# Fitting a nanobody to the helices of a Sel1 repeat protein

A helical surface that mixes greasy and charged side chains poses a double problem: a binder must cover the hydrocarbon while giving partners to the polar groups it shields from water. Here that surface belongs to a Sel1 repeat family protein from Beggiatoa, possibly a single domain of it, and the binder is a nanobody.

Target sequence: MMNLEKTDFSKTYWQAEQGNAEAQYQLGLMYSEGEATQQNFDRALFWLSKAARQGHPKAHYSLVLLRQIQRTQKRALQ

Starting nanobody: QVQLQESGGGLVQAGGSLRLSCTASGRLSSDYVLGWFRQAPGKDREFVAAITWGGGSTDNAGSVKGRFTISRDNAKNTVYLQMNSLKPEDTAVYYCAAADIGGSLSLRAKTYWGQGTQVTVSS

The predicted pose of the binder on its target:
């Protein structure tokens, strides 16, 4: 059961460290969006990659989207 | 706003090939990511391949790497999935997807889905 924002992140992080692919995927999303933690694209890529290597059905797609986000942000700064 | 229509599915023998098409009926900016997912009976919908609309960069799931190739024709508003060396395990409904990354800059960006096309690979 999810409680508060802080509890949700801590539980997800612990489960991801234990190898749970869905938790790794969700942790990657949290780092990408800055949900309950400071946004960090490097950490998002790390956790999404771990989920993708386990065959998570959506993680590889999220990596593709994240790279496109980075490209779009770079173009907007030009 | 973006509507997607898949075509090209069917029955094919193992080792054979099939080409899927997905035509978009709305405007696709360079920031869109288009892709293919598949769902076998009793399983979750899973990523197959994606292509960036503007740059044409591609990525494939490990299970189809070397066998499937995604491509696009910007003038026809169409993405393709060339499927070679097909296996019975590739049997699934294949869905086209499009995500407008330029709109939200988020992994939770709105994703548009087609209705799917059945691919059946017999042994």

All structures and binding outcomes here are computed, not measured. Numbering runs sequentially along each chain, without an antibody scheme. Target residues are labelled as such; all others are the binder's, whether in its framework or its CDR loops. Each round tests replacements on the parent, the best design so far.

## Round 1: A50V/S106N

A50 in CDR2 rests against target Y61 and V64, while S106 in CDR3 hydrogen-bonds to target E33. Is A50V/S106N predicted to be the better binder?

Result: No, predicted far worse. No reliable complex emerges. Either larger side chain might crowd its site.

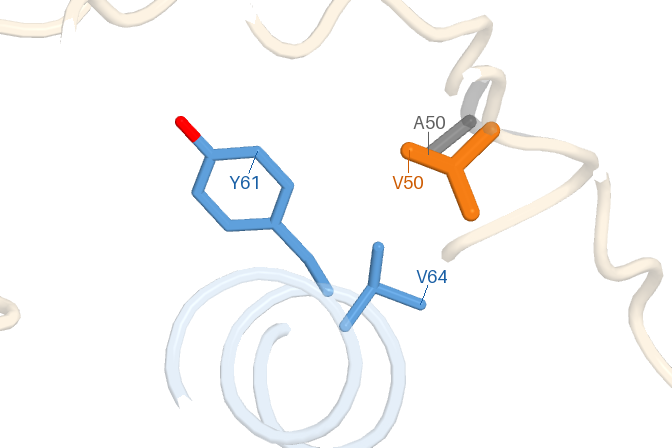
A50V beside target Y61 and V64, with the old side chain gray, the new one orange and target residues blue. In every panel, a dashed line is a polar contact in that particular model; the text goes by what most predictions agree on, which may be fewer bonds.

## Round 2: S30R/L107F

S30 in CDR1 grazes target Q68 and R75. L107 in CDR3 nestles among target L29, S32, S62, L65, L66 and I69. Does S30R/L107F reduce the predicted affinity?

Result: Yes, modelled affinity falls sharply. The binder's placement becomes uncertain. Phenylalanine may fit the leucine's niche poorly, though arginine could also contribute.

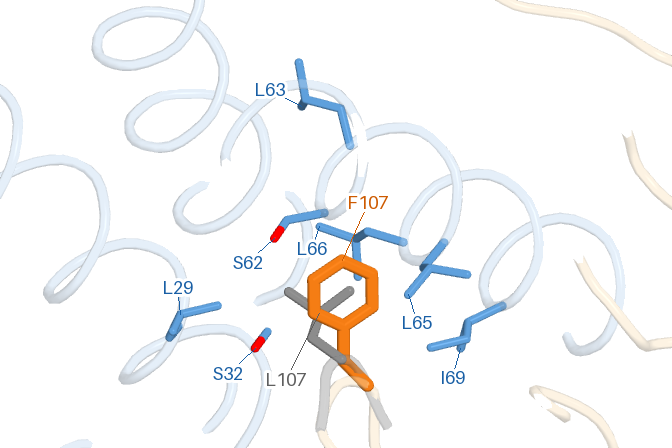
L107F among target L29, S32, S62, L65, L66 and I69.

## Round 3: V33I/I101M/L105N

V33 in CDR1 touches target L65 and Q68. In CDR3, I101 covers target L65, Q68 and I69, and L105 meets target I69 and T72. Is predicted binding enhanced by V33I/I101M/L105N?

Result: No, predicted binding is diminished. Without a dependable structure, contacts cannot explain the loss.

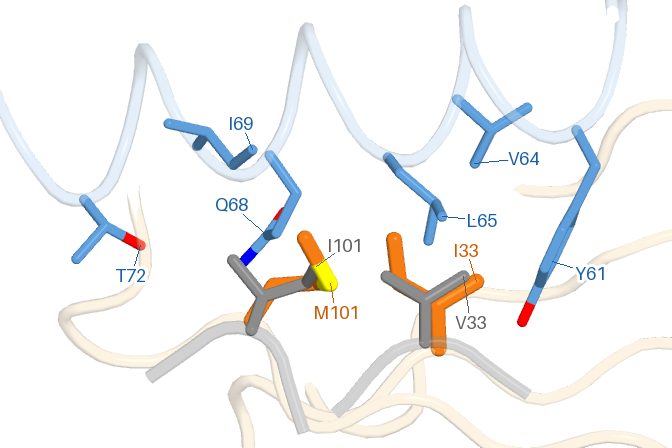
V33I and I101M near target Y61, L65, Q68 and I69.

## Round 4: I101F/L105A/S106G

I101 and L105 share target I69, and the S106 hydroxyl can bond to target E33. Is I101F/L105A/S106G expected to render the binder less effective?

Result: Yes, predicted much less effective. No convincing binding arrangement appears. Added bulk at 101, reduced packing at 105 and the missing hydroxyl are all plausible causes.

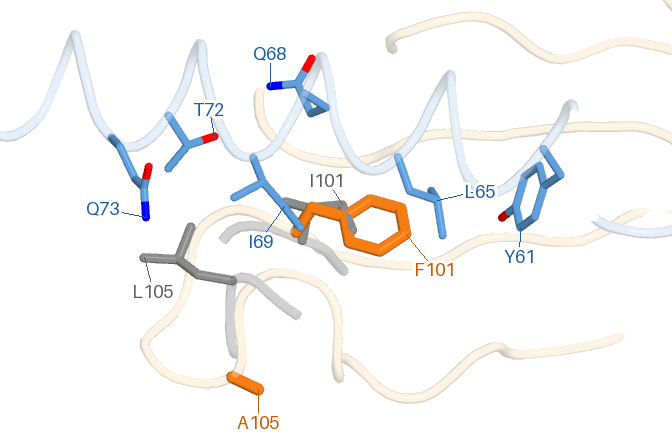
I101F and L105A laid onto the parent's pose, near target L65, Q68, I69 and T72.

## Round 5: A99D

A99 in CDR3 only brushes target Y61 and L65. Is A99D likely to make the binder stickier in the model?

Result: Yes, predicted far stickier, and the variant becomes the parent. D99 hydrogen-bonds to target Y61 and packs against target Y61 and L65, while V33 now reaches the tyrosine too. The carboxylate probably supplies the partner for the tyrosine hydroxyl that a methyl group could not.

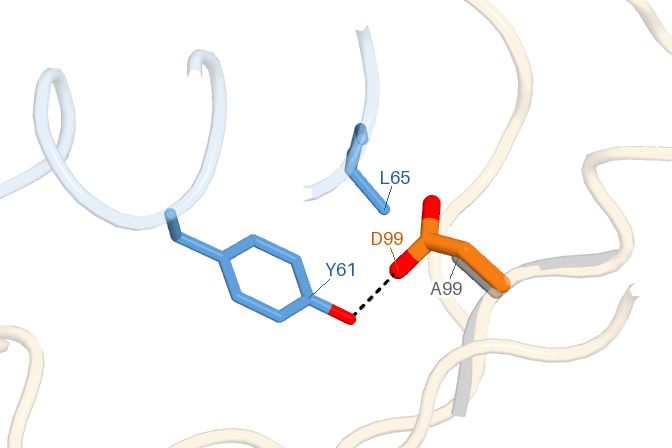
A99D beside target Y61 and L65.

## Round 6: D31N/V33I

D31 in CDR1 hydrogen-bonds to target Q68 and T72 and forms a salt bridge with target R75. V33 contacts target Y61, L65 and Q68. Would you expect D31N/V33I to push predicted affinity up or down?

Result: Down, by a large computed margin. I33 keeps the valine's contacts and adds target V64, but N31 merely skims target Q68. Losing the aspartate's charge and bonds is the likelier cause, although it is not tested alone.

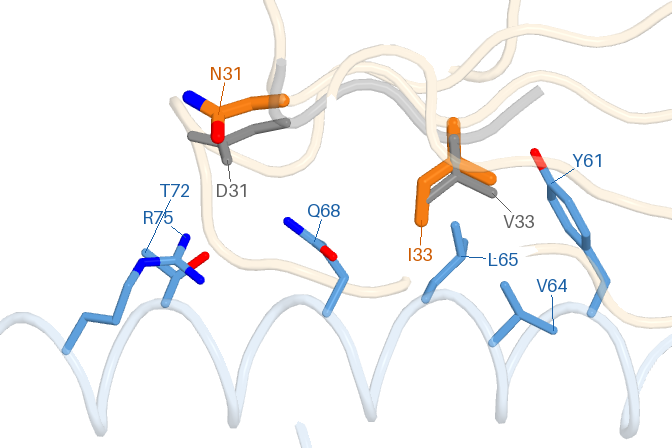
V33I and D31N near target V64, Q68, T72 and R75.

## Round 7: D59L/R108Y

D59 in CDR2 hydrogen-bonds to target H60, touches target V64 and pairs with target R67. R108 in CDR3 lies along target L29 and E33 and forms a salt bridge with target E35. Is D59L/R108Y predicted to bind better?

Result: No, predicted far worse. The complex is too uncertain to read, but neither new side chain can form a salt bridge, which may explain the loss.

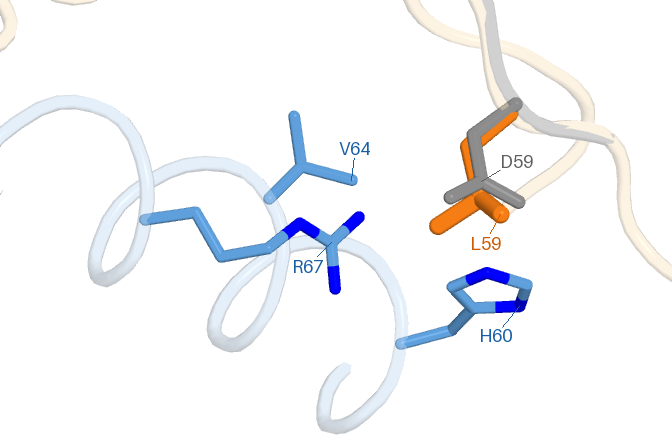
D59L laid onto the parent's pose, near target H60, V64 and R67.

## Round 8: S57V/D99R/L107S

S57 in CDR2 has no lasting contact, D99 bonds to target Y61, and L107 sits among target L29, L65, L66 and I69. Does S57V/D99R/L107S reduce the modelled affinity?

Result: Yes, predicted affinity drops steeply, with no trustworthy placement. Arginine cannot accept a hydrogen bond as aspartate does, and serine gives up leucine's greasy bulk; either could be costly.

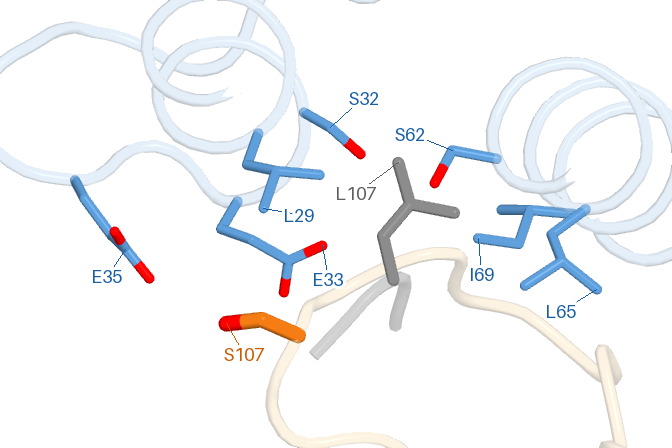
L107S laid onto the parent's pose, near target L29, S32, L65 and I69.

## Round 9: S30W/A97V

S30 makes glancing contact with target Q68, as does A97 in CDR3 with target Y61. Is computed binding enhanced by S30W/A97V?

Result: Yes, predicted binding is enhanced, and both replacements join the parent. W30 lies against target R71 and R75, and V97 packs against target Y61. Indole rings pair well with arginine, and valine may fill a gap beside the tyrosine, but their contributions cannot be separated.

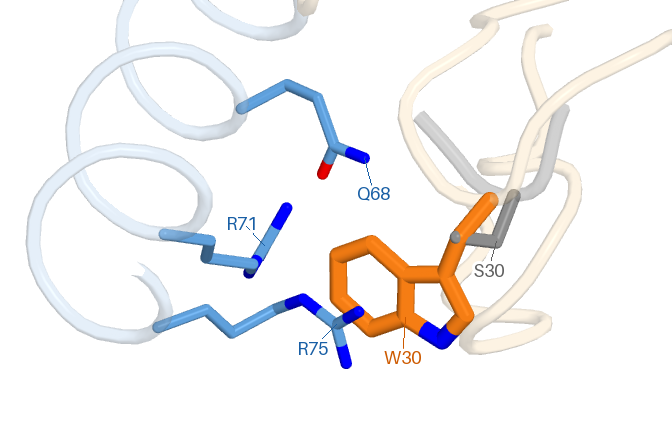
S30W near target Q68, R71 and R75.

## Round 10: W30E/T52N

W30 leans on target R71 and R75, and T52 in CDR2 touches target Q68. Is W30E/T52N expected to render the binder less effective?

Result: No, predicted about equally effective, so the parent stays. E30 forms a salt bridge with target R75, and N52 hydrogen-bonds to target Q68. These polar contacts may roughly repay the lost packing.

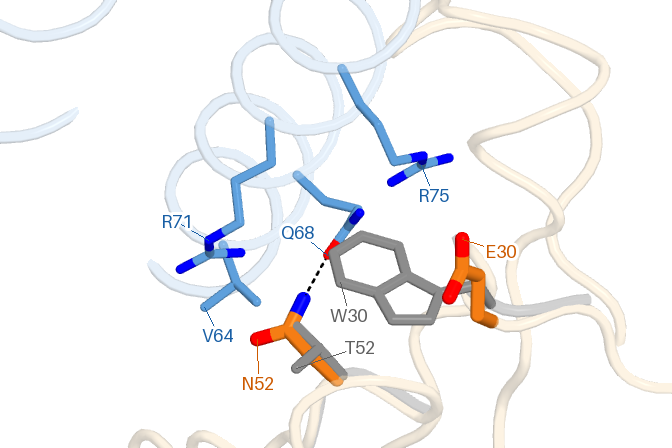
W30E and T52N near target V64, Q68, R71 and R75.

## Round 11: D99F

D99 hydrogen-bonds to target Y61 and also touches target L65. Is D99F likely to make the modelled binder stickier?

Result: No, predicted much less sticky. No credible complex forms in the model. Phenylalanine cannot make the hydrogen bond, and its ring is probably too large here.

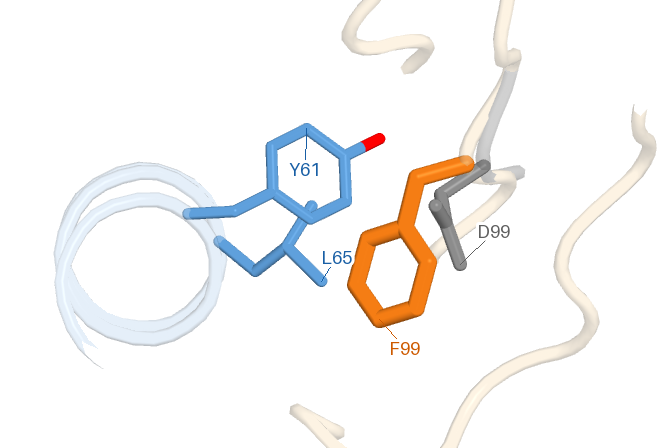
D99F laid onto the parent's pose, beside target Y61 and L65.

## Round 12: T52L/D59T/R108K

T52 meets target Q68, D59 bonds to target H60, and R108 pairs with target E35. In your view, does T52L/D59T/R108K push predicted affinity up or down?

Result: Far down, the model predicts. The binding geometry is unresolved, so no culprit can be identified. Keeping a positive charge at 108 does not rescue this combination.

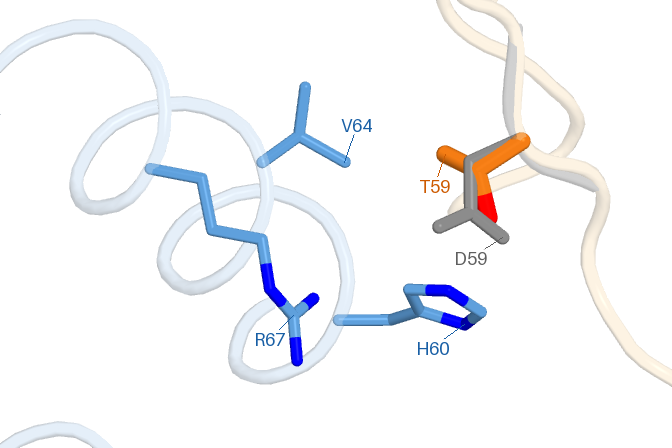
D59T laid onto the parent's pose, near target H60, V64 and R67.

## Round 13: S57G/I101Q

S57 now grazes target R71, while I101 covers target L65, Q68 and I69. Is S57G/I101Q predicted to be the better binder?

Result: No, predicted far worse. The binder shifts: Q101 retains only target L65, G57 brushes target V64, and D31 loses its hydrogen bonds to target Q68 and T72. Polar glutamine probably suits this greasy stretch poorly, though glycine may also loosen CDR2.

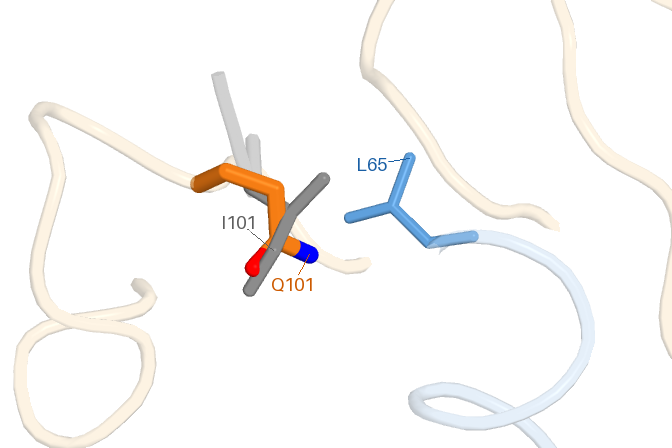
I101Q beside target L65, with the old binder laid onto the new pose.

## Round 14: A50F

The methyl group of A50 sits against target Y61 and V64. Does A50F reduce the computed affinity?

Result: Yes, predicted affinity decreases greatly. F50 touches the same residues, but D59 leaves target V64 and D31 loses its backbone hydrogen bond with target Q68. Although L105 gains contacts, the ring seems to disturb a close fit.

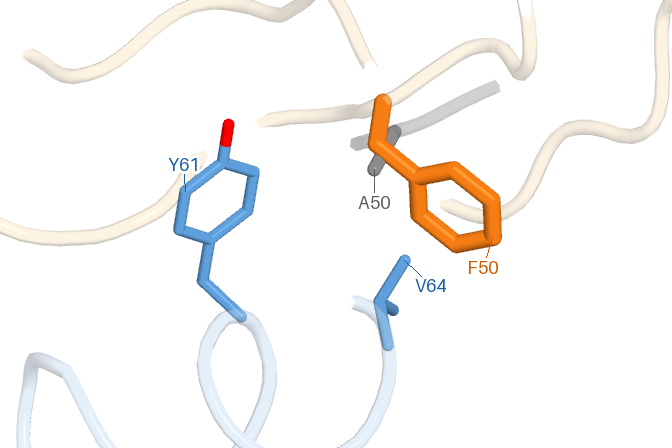
A50F beside target Y61 and V64.

## Round 15: I101V/G102I/R108H

I101 spans target L65, Q68 and I69, neighbouring G102 skims target T72, and R108 pairs with target E35. Is modelled binding enhanced by I101V/G102I/R108H?

Result: No, predicted binding is diminished. V101 no longer reaches target L65, and I102 rests on target T72. H108 trades the salt bridge for contact with target Y61 and a hydrogen bond to target S62. The new contacts apparently fail to offset the losses.

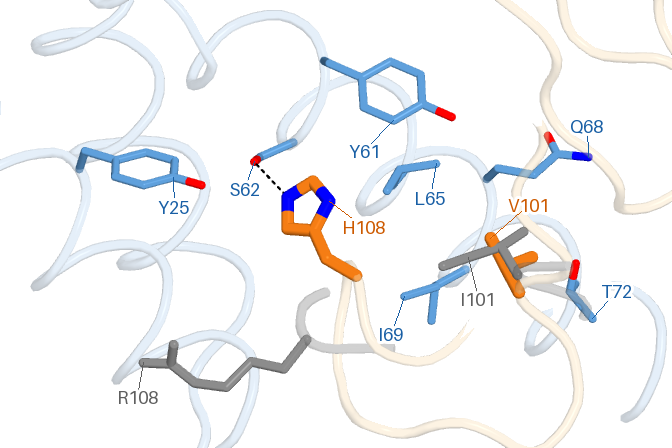
R108H and I101V near target Y61, S62, L65, Q68 and I69.

## Round 16: D59H/G103S/T111G

D59 hydrogen-bonds to target H60 and touches target V64. G103 and T111 in CDR3 make no persistent contact with the target. Is D59H/G103S/T111G expected to render the binder less effective?

Result: No, predicted more effective, and all three replacements enter the parent. H59 keeps only target V64, while S103 and G111 stay out of steady contact. The contacts do not explain the gain; altered loop preferences are one possibility.

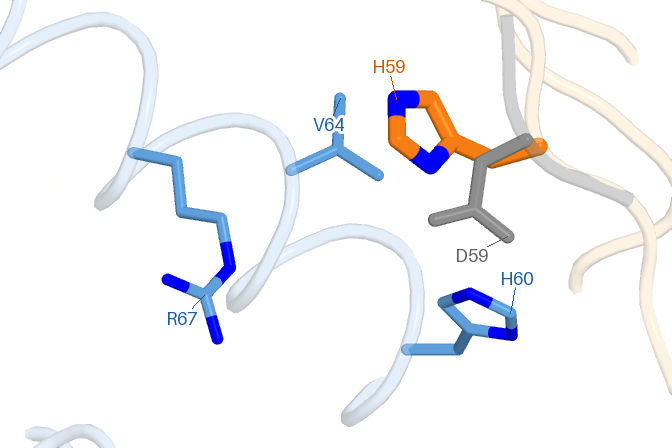
D59H near target H60, V64 and R67.

## Round 17: D99L

D99 still bonds to target Y61 and lies against target L65. Is D99L likely to make the binder stickier in the model?

Result: No, predicted less sticky. L99 keeps target L65 but loses target Y61, as do V33 and A50, despite new polar contacts elsewhere. Leucine resembles aspartate in shape, which suggests that the carboxylate itself matters.

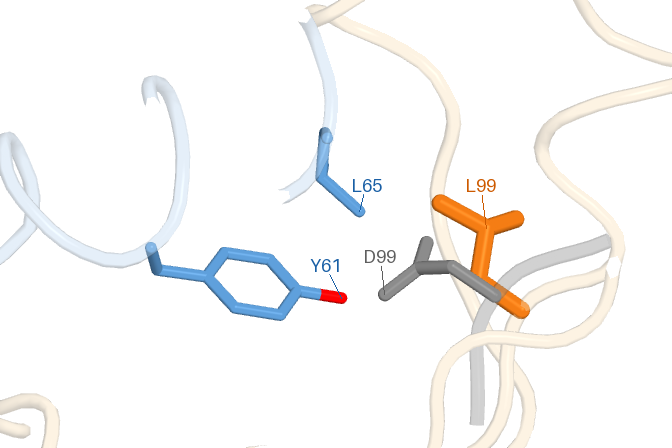
D99L beside target Y61 and L65.

## Round 18: A50V/L105I/S106T

A50 adjoins target Y61 and V64, L105 rests on target T72, and S106 bonds to target E33. Which way do you think A50V/L105I/S106T moves predicted affinity?

Result: Down, with a large predicted loss. V50 and T106 preserve their predecessors' contacts, but I105 only grazes the target, and the backbone hydrogen bond between D31 and target Q68 disappears. A50F loses that bond too, so crowding at 50 may contribute.

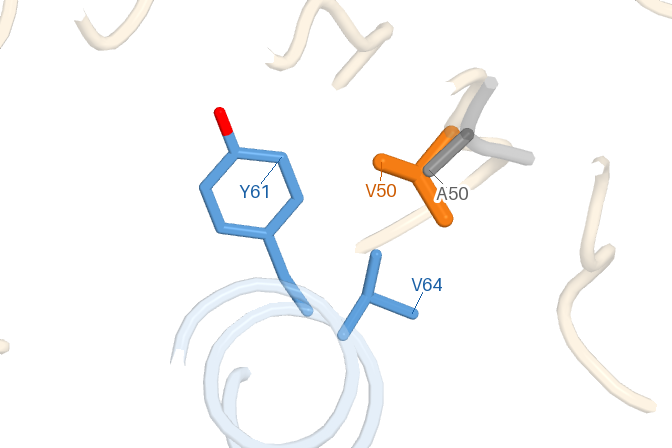
A50V beside target Y61 and V64.

## Round 19: V97Y/I101M

V97 touches target Y61, and I101 covers target L65, Q68 and I69. Is V97Y/I101M predicted to bind better?

Result: No, predicted far worse. Both positions keep their partners, and M101 adds a backbone hydrogen bond with target T72. However, V33 and D99 stop packing against target Y61, and L105 leaves target T72. The new side chains may be displacing their neighbours.

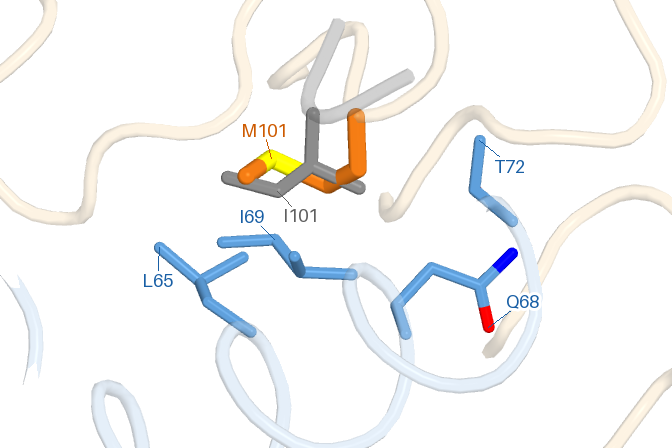
I101M near target L65, Q68, I69 and T72.

## What this target wants from a binder

The best design comes from round 16. It carries S30W/D59H/A97V/A99D/G103S/T111G, has a confidently modelled interface, and is predicted to bind far better than the starting nanobody.

Final sequence: QVQLQESGGGLVQAGGSLRLSCTASGRLSWDYVLGWFRQAPGKDREFVAAITWGGGSTHNAGSVKGRFTISRDNAKNTVYLQMNSLKPEDTAVYYCVADDIGSSLSLRAKGYWGQGTQVTVSS

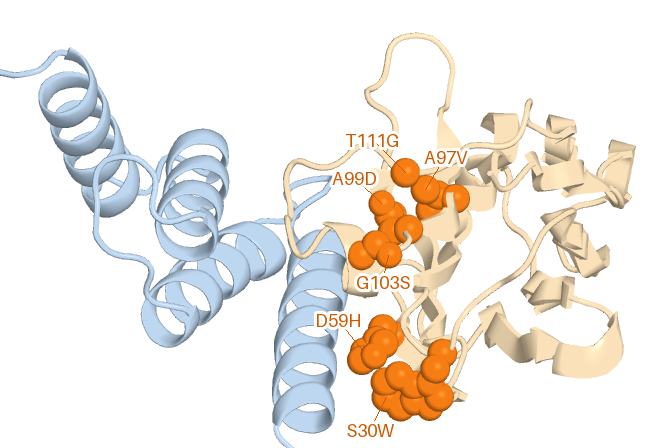
The final complex, with the target pale blue, the binder pale orange and side chains that differ from the start as orange spheres.

The predictions favor a close fit around target Y61. The clearest preferences, each backed by single replacements, are a hydrogen-bonding aspartate at binder position 99 and a small alanine at 50. V33, V97 and the untested framework residues F37 and F47 complete the tyrosine's surroundings.

Along the greasy stretch around target L65 and I69, and onward to target T72, the predictions favor aliphatic I101, L105 and L107. At the polar edges they favor D31 facing target Q68 and T72, S106 facing target E33, and R108 facing target E35. Near target R75, position 30 accepts tryptophan, or glutamate when paired with N52. H59 is favored together with S103 and G111. These preferences rest on combined replacements and are less certain.

The changes to avoid, by these predictions, are extra bulk at 50 and a hydrophobic side chain at 99. More tentatively, they include a large ring at 97, polar or aromatic substitutes for I101 and L107, and loss of charge at 31 or 108.